The target is a DUF4258 domain-containing protein from Ralstonia, possibly a single domain of it.

Target sequence: MNKLITTIIFALLFIPQRHTMAAGKLVNEISATKKPERFKPNRVDNIVKKYITEGISKSTAKEILASEGFKVTEEETRQPIPDCPDCESSVVVGRYDHKPILSLVYDYGIAIEIGFRNGNVAVVRGWYVKNTY

Starting minibinder: GKWKVTATAEFKDDDVGISVKDVDVKVVERGDDLVLYIRLVLEDDDDDRVVQRIVYEVPADDDEMDLRVLVIIEDTDGDDYVVRIRIRLEKQ

Predicted structure:
């Protein structure tokens, strides 16, 4: 394959938890969509864009994700952000791990990556993933 | 402290043309945290390889830890795939 492989690294840690933060409207809207297959994420960019609007500041984007129940980090990417060659190398990553009380129910996760141009949101990507044991 | 590290990677590669050729994890203690140095080797149908290095920090909460890391891969056609890396850590 002569295709360029872009590797986007999101760690959805399976750690025993006593409580899950309450899901916000964004998580609920994504969770209402078609369930992803194992090993193949569903793209949810259009849903995320309703909440994270292009042009808002990095600090505002981080606050919105945190208020929606995501764990938020700022990370450096070593690969270009697709569709934004002039984006900053620093990205904001939101992770949500939907994990019910230990049972036979499959877990799902959501990963969001936000790229910035001059400190403002320029690109938003979202993945709805099946996270099984 | 020494840690025994076991890592495996899962990827469904039947019709995708990408395979996982190797996964390696090294662990270093940093205070109350563990720093994981993950090396993932992917290969396509033309035997071209991509080596991805991931640095990930976790609290050292237990003497035995079972972690799952999801790596999202996007090819040039815009298709997305998930590699799941299971990492088991045991304090010696």
């Amino acid at each position: 394959m002569n295709k360029l492989i872009t590797t986007i690294i999101f760690a959805l840690l399976f750690i025993p938890q006593r409580h899950t933060m309450a899901a916000g409207k964004l998580v609920n809207e994504i969770s209402a969509t078609k369930k992803p297959e194992r090993f193949k994420p569903n793209r949810v960019d259009n849903i995320v864009k309703k909440y994270i609007t292009e042009g808002i500041s990095k600090s505002t984007a981080k606050e919105i994700l945190a208020s929606e129940g995501f764990k938020v980090t700022e990370e450096e990417t070593r690969q270009p952000i697709p569709d934004c060659p002039d984006c900053e190398s620093s990205v904001v990553v939101g992770r949500y791990d939907h994990k019910p009380i230990l049972s036979l129910v499959y877990d799902y996760g959501i990963a969001i990556e936000i790229g910035f141009r001059n400190g403002n949101v320029a690109v938003v990507r979202g993945w709805y993933v099946k996270n099984t044991y | 402290g020494k840690w025994k590290v076991t890592a495996t990677a899962e990827f469904k590669d039947d019709d995708v043309g990408i395979s996982v050729k190797d996964v390696d994890v090294k662990v270093v203690e940093r205070g109350d945290d563990l720093v994981l140095y993950i090396r993932l080797v992917l290969e396509d149908d033309d035997d071209d390889r991509v080596v991805q290095r991931i640095v990930y920090e976790v609290p050292a909460d237990d003497d035995e830890m079972d972690l799952r890391v999801l790596v999202i891969i996007e090819d040039t056609d815009g298709d997305d795939y998930v590699v799941r890396i299971r990492i088991r850590l045991e304090k010696q």

None of these binders was made or assayed, so every structure and every effect on binding is a computed prediction.

## Variant 1: D44S, I72Y and V82I

With D44S, I72Y and V82I together, predicted binding is much weaker than for the starting design, which serves as the reference. The variant has no reliable placement on the target.

In the reference, the binder's Ile72, on strand 5, forms a backbone hydrogen bond with target Ile8 and packs against target Phe10 and Trp127. Binder Val82, on strand 6, pairs its backbone with target Phe39 and rests on that residue and Pro41. Binder Asp44, on strand 3, only grazes the target. Larger side chains at 72 and 82 may crowd these hydrophobic sites, but no single mutation can be blamed.

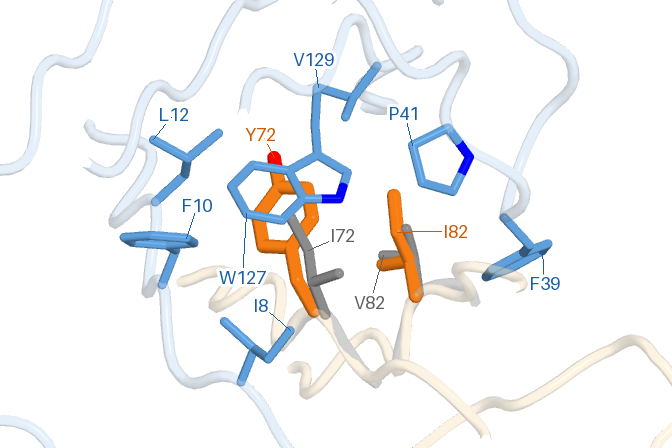
I72Y and V82I near target Phe10, Phe39, Pro41 and Trp127, with old side chains in gray, new ones in orange and target residues in blue. The close-ups each come from a single predicted structure, whose polar contacts are dashed; the description keeps to bonds found in a majority of the models.

## Variant 2: R68F

R68F, on strand 5, is expected to help, and this variant becomes the reference. Binder Arg68 packs against target Phe14 and Tyr133, whereas phenylalanine only brushes target Ala11, Leu12, Leu13 and Asn131. Elsewhere, binder Ile72 gains packing on target Val129, while binder Asp75 loses its salt bridge to target Lys3 and binder Arg84 its hydrogen bond to the backbone of target Thr132. The ring's own contacts do not explain the gain, which may come from the interface settling differently.

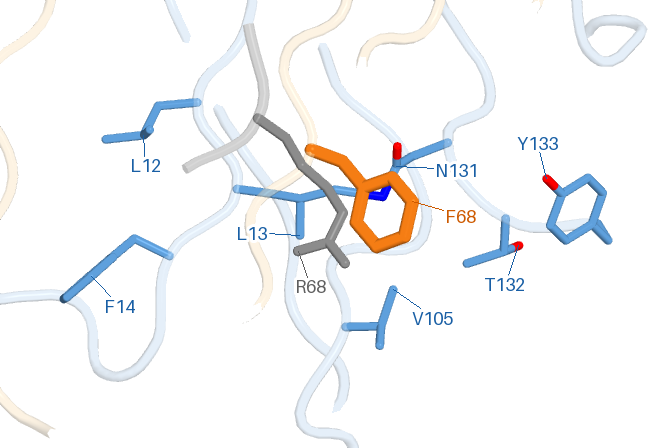
R68F beside target Leu12, Leu13, Phe14, Asn131 and Tyr133.

## Variant 3: V82S

The modelled interaction gets weaker with V82S. Serine keeps the backbone hydrogen bond to target Phe39 and the contact with Pro41, but lacks valine's packing on target Phe39 and Val129. Binder Glu10 and Lys12 also come away from Phe39, and a new salt bridge from binder Asp13 to target Lys40 does not compensate. A small polar side chain probably leaves this hydrophobic patch poorly covered, so Val82 stays.

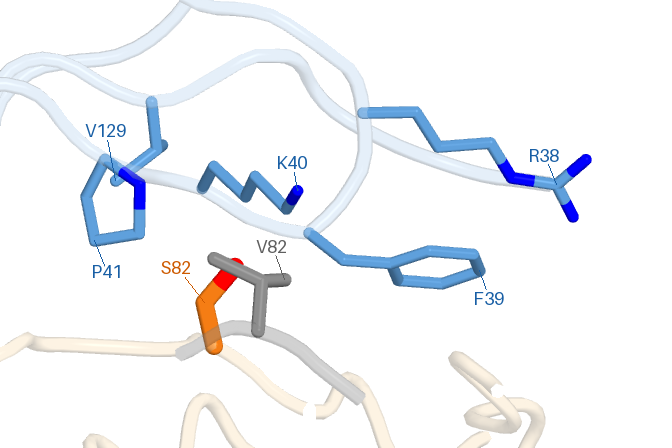
V82S among target Phe39, Pro41 and Val129.

## Variant 4: E74G

E74G makes predicted binding much weaker, leaving no trustworthy bound structure. In the reference, binder Glu74 reaches from a loop to form salt bridges with target Arg43 and Arg125. It also packs on target Ile8 and makes a backbone hydrogen bond with target Thr6. Glycine removes the negative charge that complements the arginines and makes the loop more flexible, both plausible causes of the loss.

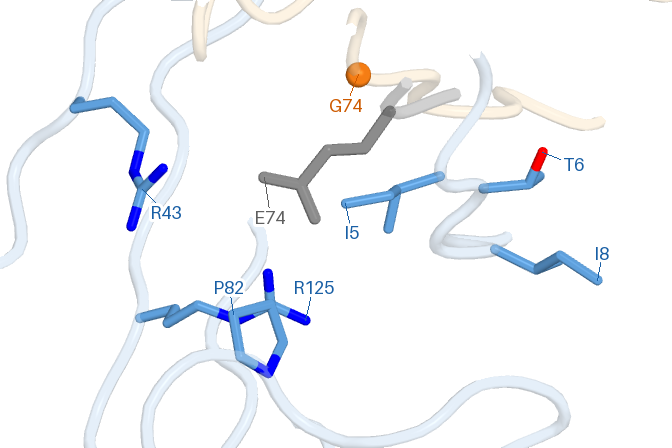
E74G with target Thr6, Ile8, Arg43 and Arg125.

## Variant 5: D46V

The loop mutation D46V is expected to hurt. Binder Asp46 lies at the edge of the interface, just reaching target Met1 and Asn2, and valine merely grazes Asn2, so local contacts explain little. Farther away, binder Gln52, Ile73 and Arg84 gain contacts, but binder Ile72 and Val82 both stop packing on target Val129. That loss may outweigh the gains.

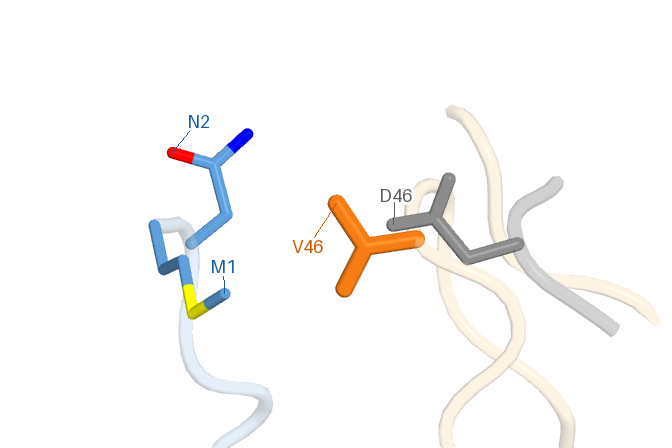
D46V next to target Met1 and Asn2.

## Variant 6: D79E

Predicted binding is essentially unchanged by D79E, and the mutation is not kept. In this binder loop, aspartate hardly reaches target Lys40, while the longer glutamate forms a salt bridge with it. A new ion pair need not add strength, perhaps because charges at the rim of an interface are already well satisfied by water.

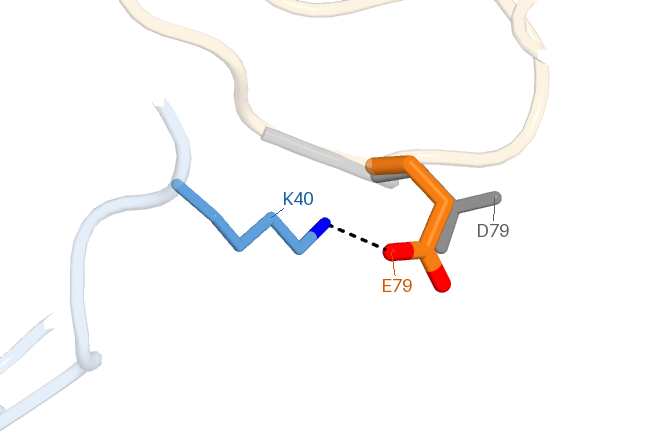
D79E facing target Lys40.

## Variant 7: E10D

With E10D, on strand 1, the modelled interaction gets weaker. Binder Glu10 forms a salt bridge with target Arg38 and packs on target Phe39. Aspartate keeps the packing but loses the bridge, probably because it is one methylene shorter. Binder Asp75 regains its bridge to target Lys3, while binder Val82 loses contact with target Val129. Reach appears to matter here as well as charge.

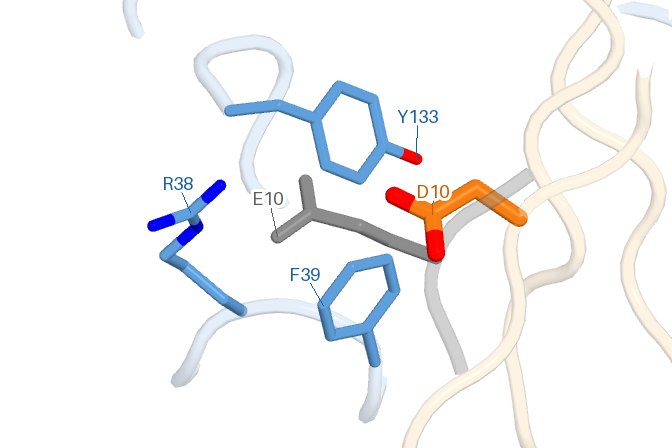
E10D beside target Arg38 and Phe39.

## Variant 8: V50W, D61V, I72W and D77Q

Combining V50W, D61V, I72W and D77Q is expected to hurt severely, and the binder's position becomes uncertain. In the reference, binder Val50 and Asp61 make only glancing contacts, while Asp77, in a loop, forms a salt bridge with target Lys3. Binder Ile72 packs on target Trp127 and Val129. Tryptophan may be too bulky there, as tyrosine may have been, although neither aromatic residue is tried alone.

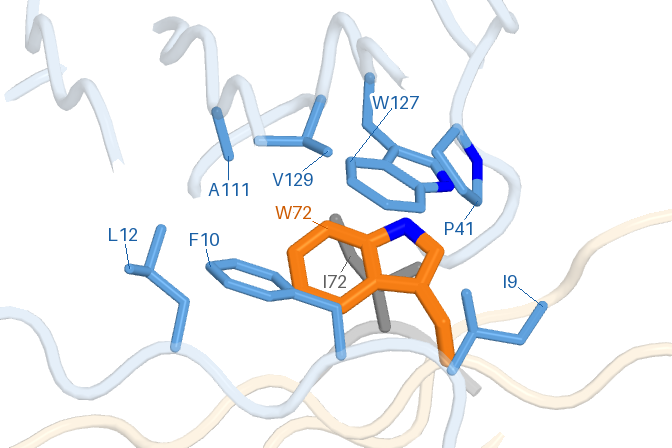
I72W among target Phe10, Leu12, Trp127 and Val129.

## Variant 9: Y56H, F68H, E74N and Y81L

Predicted binding is far weaker with Y56H, F68H, E74N and Y81L, and no dependable complex emerges. Binder Tyr56, Phe68 and Tyr81 touch the target only lightly in the reference. The likeliest cause is E74N, since neutral asparagine cannot form salt bridges with target Arg43 and Arg125. That reading fits the glycine result, but the other mutations may contribute.

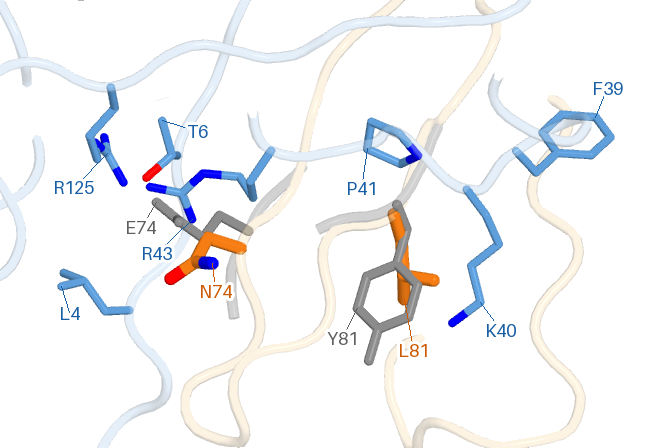
E74N and Y81L with target Phe39, Pro41, Arg43 and Arg125.

## Variant 10: E10K

Reversing a charge with E10K weakens the modelled interaction. The binder's lysine has neither glutamate's salt bridge to target Arg38 nor its packing on target Phe39, and only skims target Tyr133. Binder Ile72 also loses contact with target Val129, and binder Asp80 a hydrogen bond to target Lys40. Together with E10D, this suggests that Arg38 is best met by a long, negatively charged side chain.

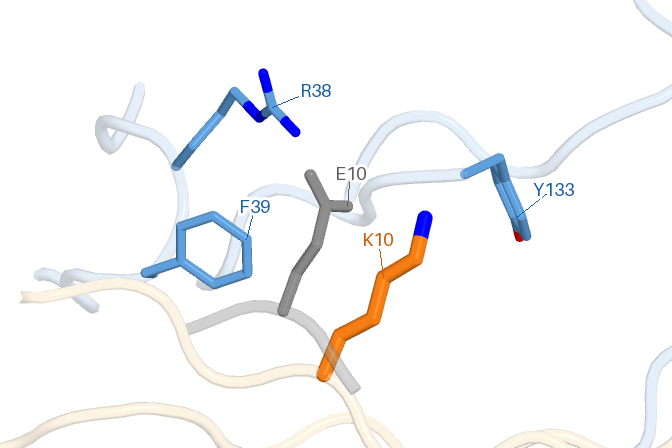
E10K near target Arg38, Phe39 and Tyr133.

## Variant 11: L70Y, D77E, D80W and V82I

The set L70Y, D77E, D80W and V82I is expected to hurt greatly, with no convincing bound arrangement. In the reference, binder Leu70, on strand 5, packs on target Asn131. Binder Asp80, in a loop, forms a salt bridge with target Arg43, hydrogen-bonds to target Trp127 and packs on it and Pro41. All the mutations add bulk, and D80W also removes a charge. Crowding and lost polar contacts are both possible, but cannot be separated here.

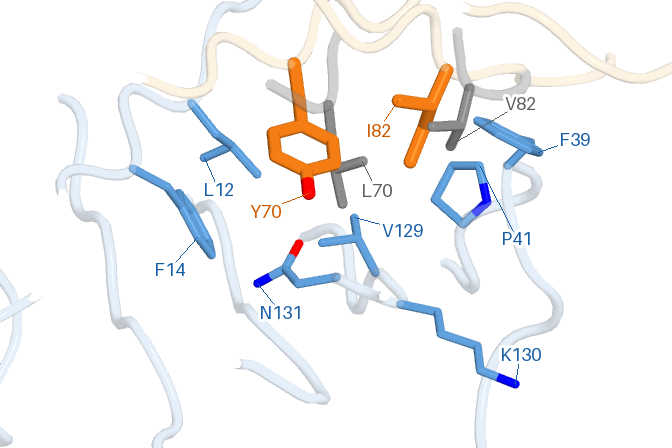
L70Y and V82I with target Leu12, Phe39, Pro41, Val129 and Asn131.

## Variant 12: K12Y, D44N, V58L and F68M

K12Y, D44N, V58L and F68M together give weaker predicted binding. Binder Lys12, in a loop, packs on target Phe39, which tyrosine hardly contacts. Binder Met68 gains packing on target Tyr133, while Asn44 and Leu58 make only marginal contacts. Elsewhere, binder Arg84 settles on target Phe39 and binder Thr76 leaves target Lys3. These mixed changes point to no clear cause.

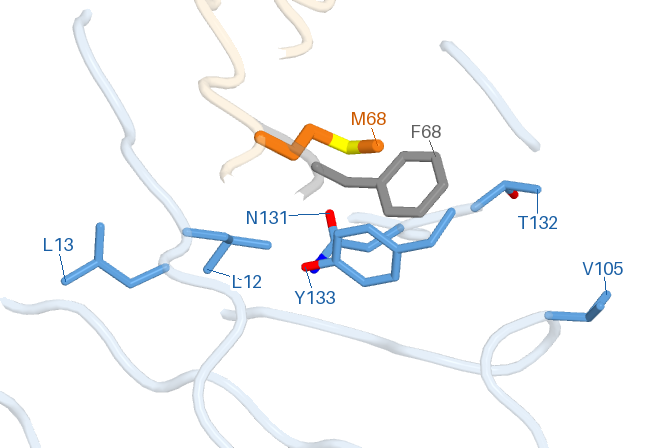
F68M beside target Leu13, Asn131 and Tyr133.

## Variant 13: R84V

On strand 6, R84V makes the modelled interaction weaker. Binder Arg84 hydrogen-bonds to the backbone of target Asn131 and packs on target Tyr133. Valine, whose side chain cannot hydrogen-bond, packs on target Thr132 instead. Binder Ile72 and Val82 also lose their packing on target Val129. This site may prefer a side chain able to make a polar contact.

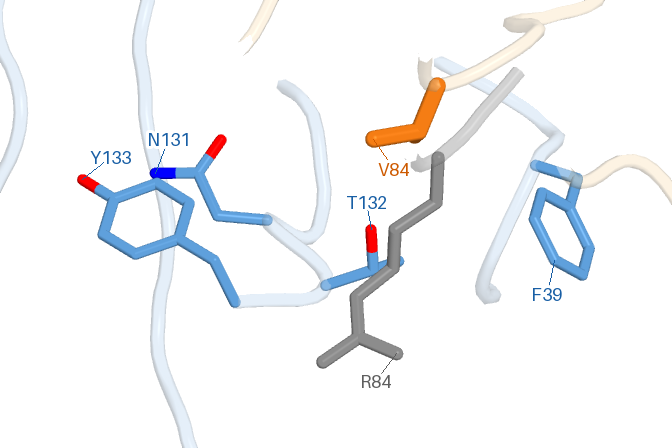
R84V next to target Asn131, Thr132 and Tyr133.

## Variant 14: K12G, F68R, D75N and R84S

With K12G, F68R, D75N and R84S, predicted binding is stronger, and all are carried into a new reference. The restored binder Arg68 hydrogen-bonds to the backbone of target Thr132 and packs on Tyr133. Binder Ser84 also hydrogen-bonds to Thr132, replacing arginine's bond to Asn131. Binder Gly12 gives up lysine's packing on target Phe39, and Asn75 remains peripheral.

Elsewhere, binder Glu74 gains packing on target Arg125 and Trp127, although binder Val82 loses its contact with target Val129. The polar contacts around Thr132 may contribute, but no mutation is isolated. Since replacing Arg68 was favorable earlier, its value seems to depend on the surrounding residues.

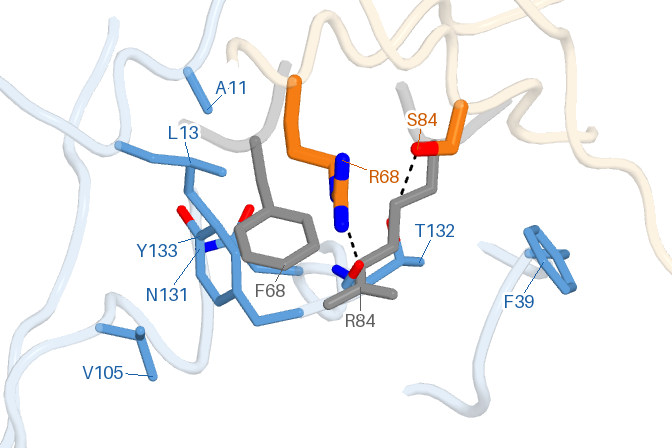
F68R and R84S around target Asn131, Thr132 and Tyr133.

## Variant 15: G12F, R68E and E74D

G12F, R68E and E74D are jointly expected to hurt. Binder Phe12 packs on target Phe39, and binder Glu68 hydrogen-bonds to target Thr132 but lacks arginine's packing on Tyr133. Binder Asp74 keeps only the salt bridge to target Arg125, losing the one to Arg43, the packing on Arg125 and Trp127, and a backbone bond to target Ile5. New contacts from binder Asp79 and Arg86 do not make up the difference. Aspartate may be too short to span both arginines, though the other mutations could share the blame.

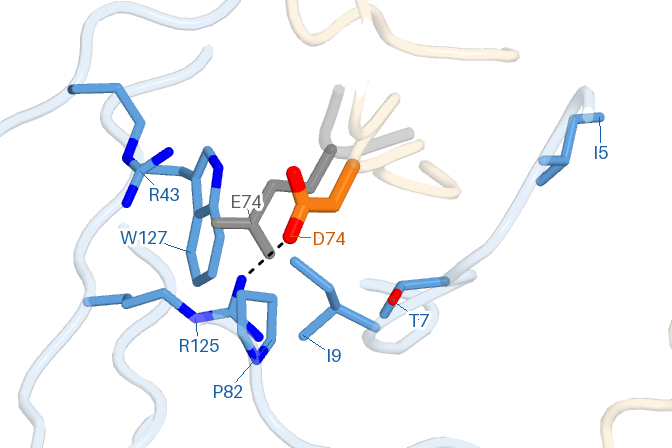
E74D with target Ile5, Arg43, Arg125 and Trp127.

## Variant 16: F11W, N75Q and Y81F

The modelled interaction gets stronger with F11W, N75Q and Y81F, so this variant becomes the reference. Like the residues they replace, binder Trp11 just brushes target Phe39, and binder Phe81 brushes Phe39 and Pro41. Binder Gln75 extends a faint contact with target Lys3 to Leu4 and Ile5. Such light contacts do not account for the gain.

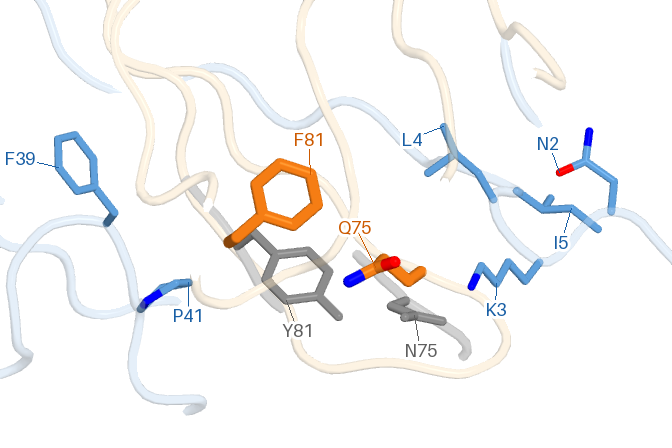
N75Q and Y81F near target Lys3, Leu4, Ile5, Phe39 and Pro41.

## Variant 17: D80W

D80W on its own leaves predicted binding much weaker. The binder's tryptophan packs broadly on target Ile8, Pro41, Arg43 and Trp127, but loses aspartate's salt bridge to Arg43 and hydrogen bond to Trp127. Binder Glu74 also loses its bridge to Arg43 and its packing on Trp127. The large ring appears to disrupt a polar network that extra packing cannot replace, which may also help explain variant 11.

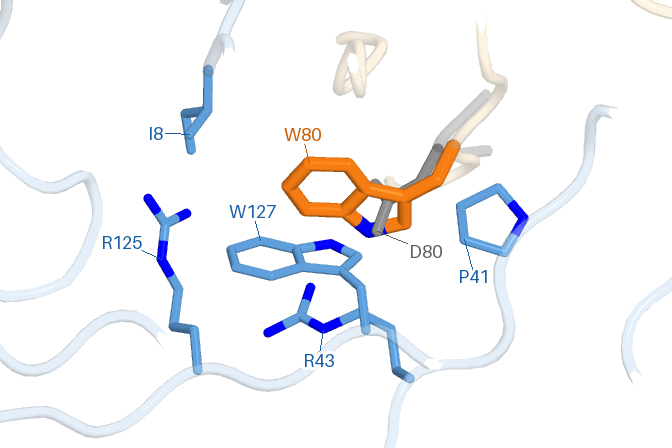
D80W among target Ile8, Pro41, Arg43 and Trp127.

## Variant 18: P59M

P59M, on strand 4, is expected neither to help nor to hurt, and the reference stays as it is. Binder Pro59 has no persistent contact with the target, and methionine only just reaches target Arg18. The position probably lies too far out for this change to matter.

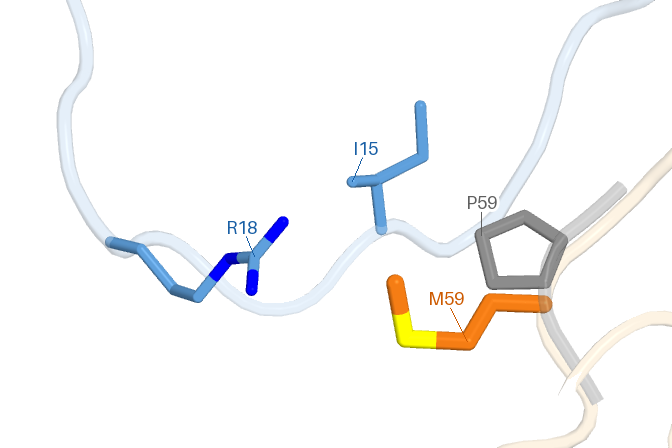
P59M near target Ile15 and Arg18.

## Variant 19: F81L

Predicted binding is stronger with F81L, on strand 6, and the mutation is kept. Like phenylalanine, the binder's leucine lightly touches target Phe39 and Pro41. The differences lie elsewhere: binder Arg68, Leu70 and Asp80 gain packing on target Asn131, Val129 and Trp127, respectively, while binder Glu74 loses its packing on Trp127. The smaller side chain may let its neighbors seat better. Leu81 also appears in variant 9, a reminder that a combination's result says little about each member.

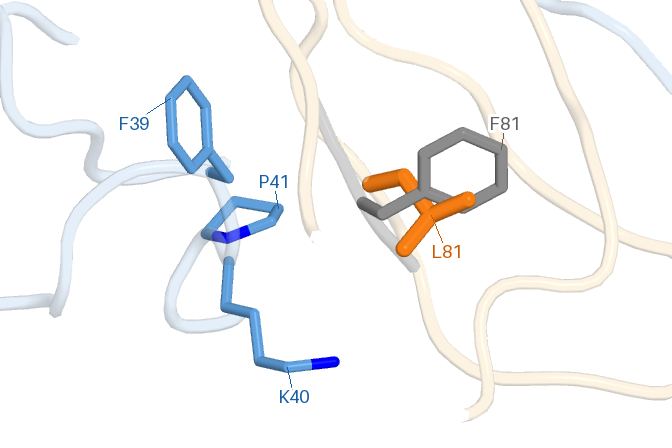
F81L beside target Phe39, Lys40 and Pro41.

## What the target wants from a binder

Variant 19 is the best design overall, with a confidently modelled interface and much stronger predicted binding than the start. Its net mutations are F11W, K12G, D75Q, Y81L and R84S.

Final minibinder: GKWKVTATAEWGDDDVGISVKDVDVKVVERGDDLVLYIRLVLEDDDDDRVVQRIVYEVPADDDEMDLRVLVIIEQTDGDDLVVSIRIRLEKQ

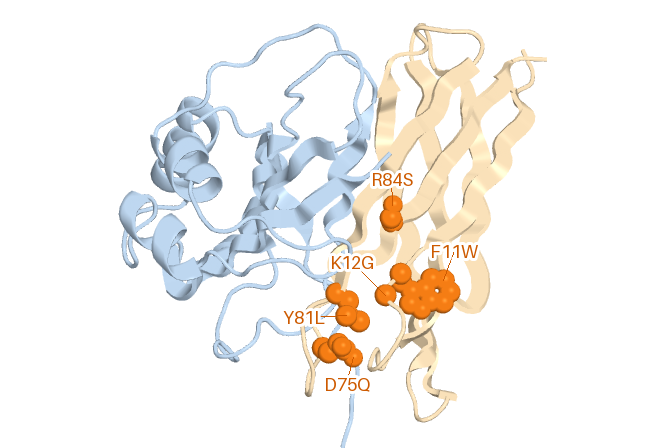
The final complex, with the target in pale blue, the binder in pale orange and side chains that differ from the start as orange spheres.

The predictions favor backbone pairing supported by hydrophobic packing. Binder Arg68, Leu70 and Ile72 pair with target Phe14, Leu12 and Phe10, respectively, a register shifted by two residues from the start, and binder Val82 pairs with target Phe39. Aliphatic side chains suit positions 70, 72 and 82, which together cover target Phe39, Pro41, Trp127 and Val129. Binder Ile54, Tyr56, Val58, Leu67 and Val69 add packing along target Ala11, Leu13 and Ile15.

They also favor acidic residues of the right length opposite the target's arginines: Glu10 for Arg38, Glu74 for Arg43 and Arg125, and Asp80 for Arg43 and a hydrogen bond to Trp127. Leucine is preferred to phenylalanine at binder position 81, while the choices at 68 and 84 seem to depend on context.

The changes to avoid, by these predictions, are removing, shortening or reversing those acidic side chains, putting serine at 82, and placing valine at 46 or 84. Larger residues at 70, 72 and 82 are suspect too, though they are tried only in combinations.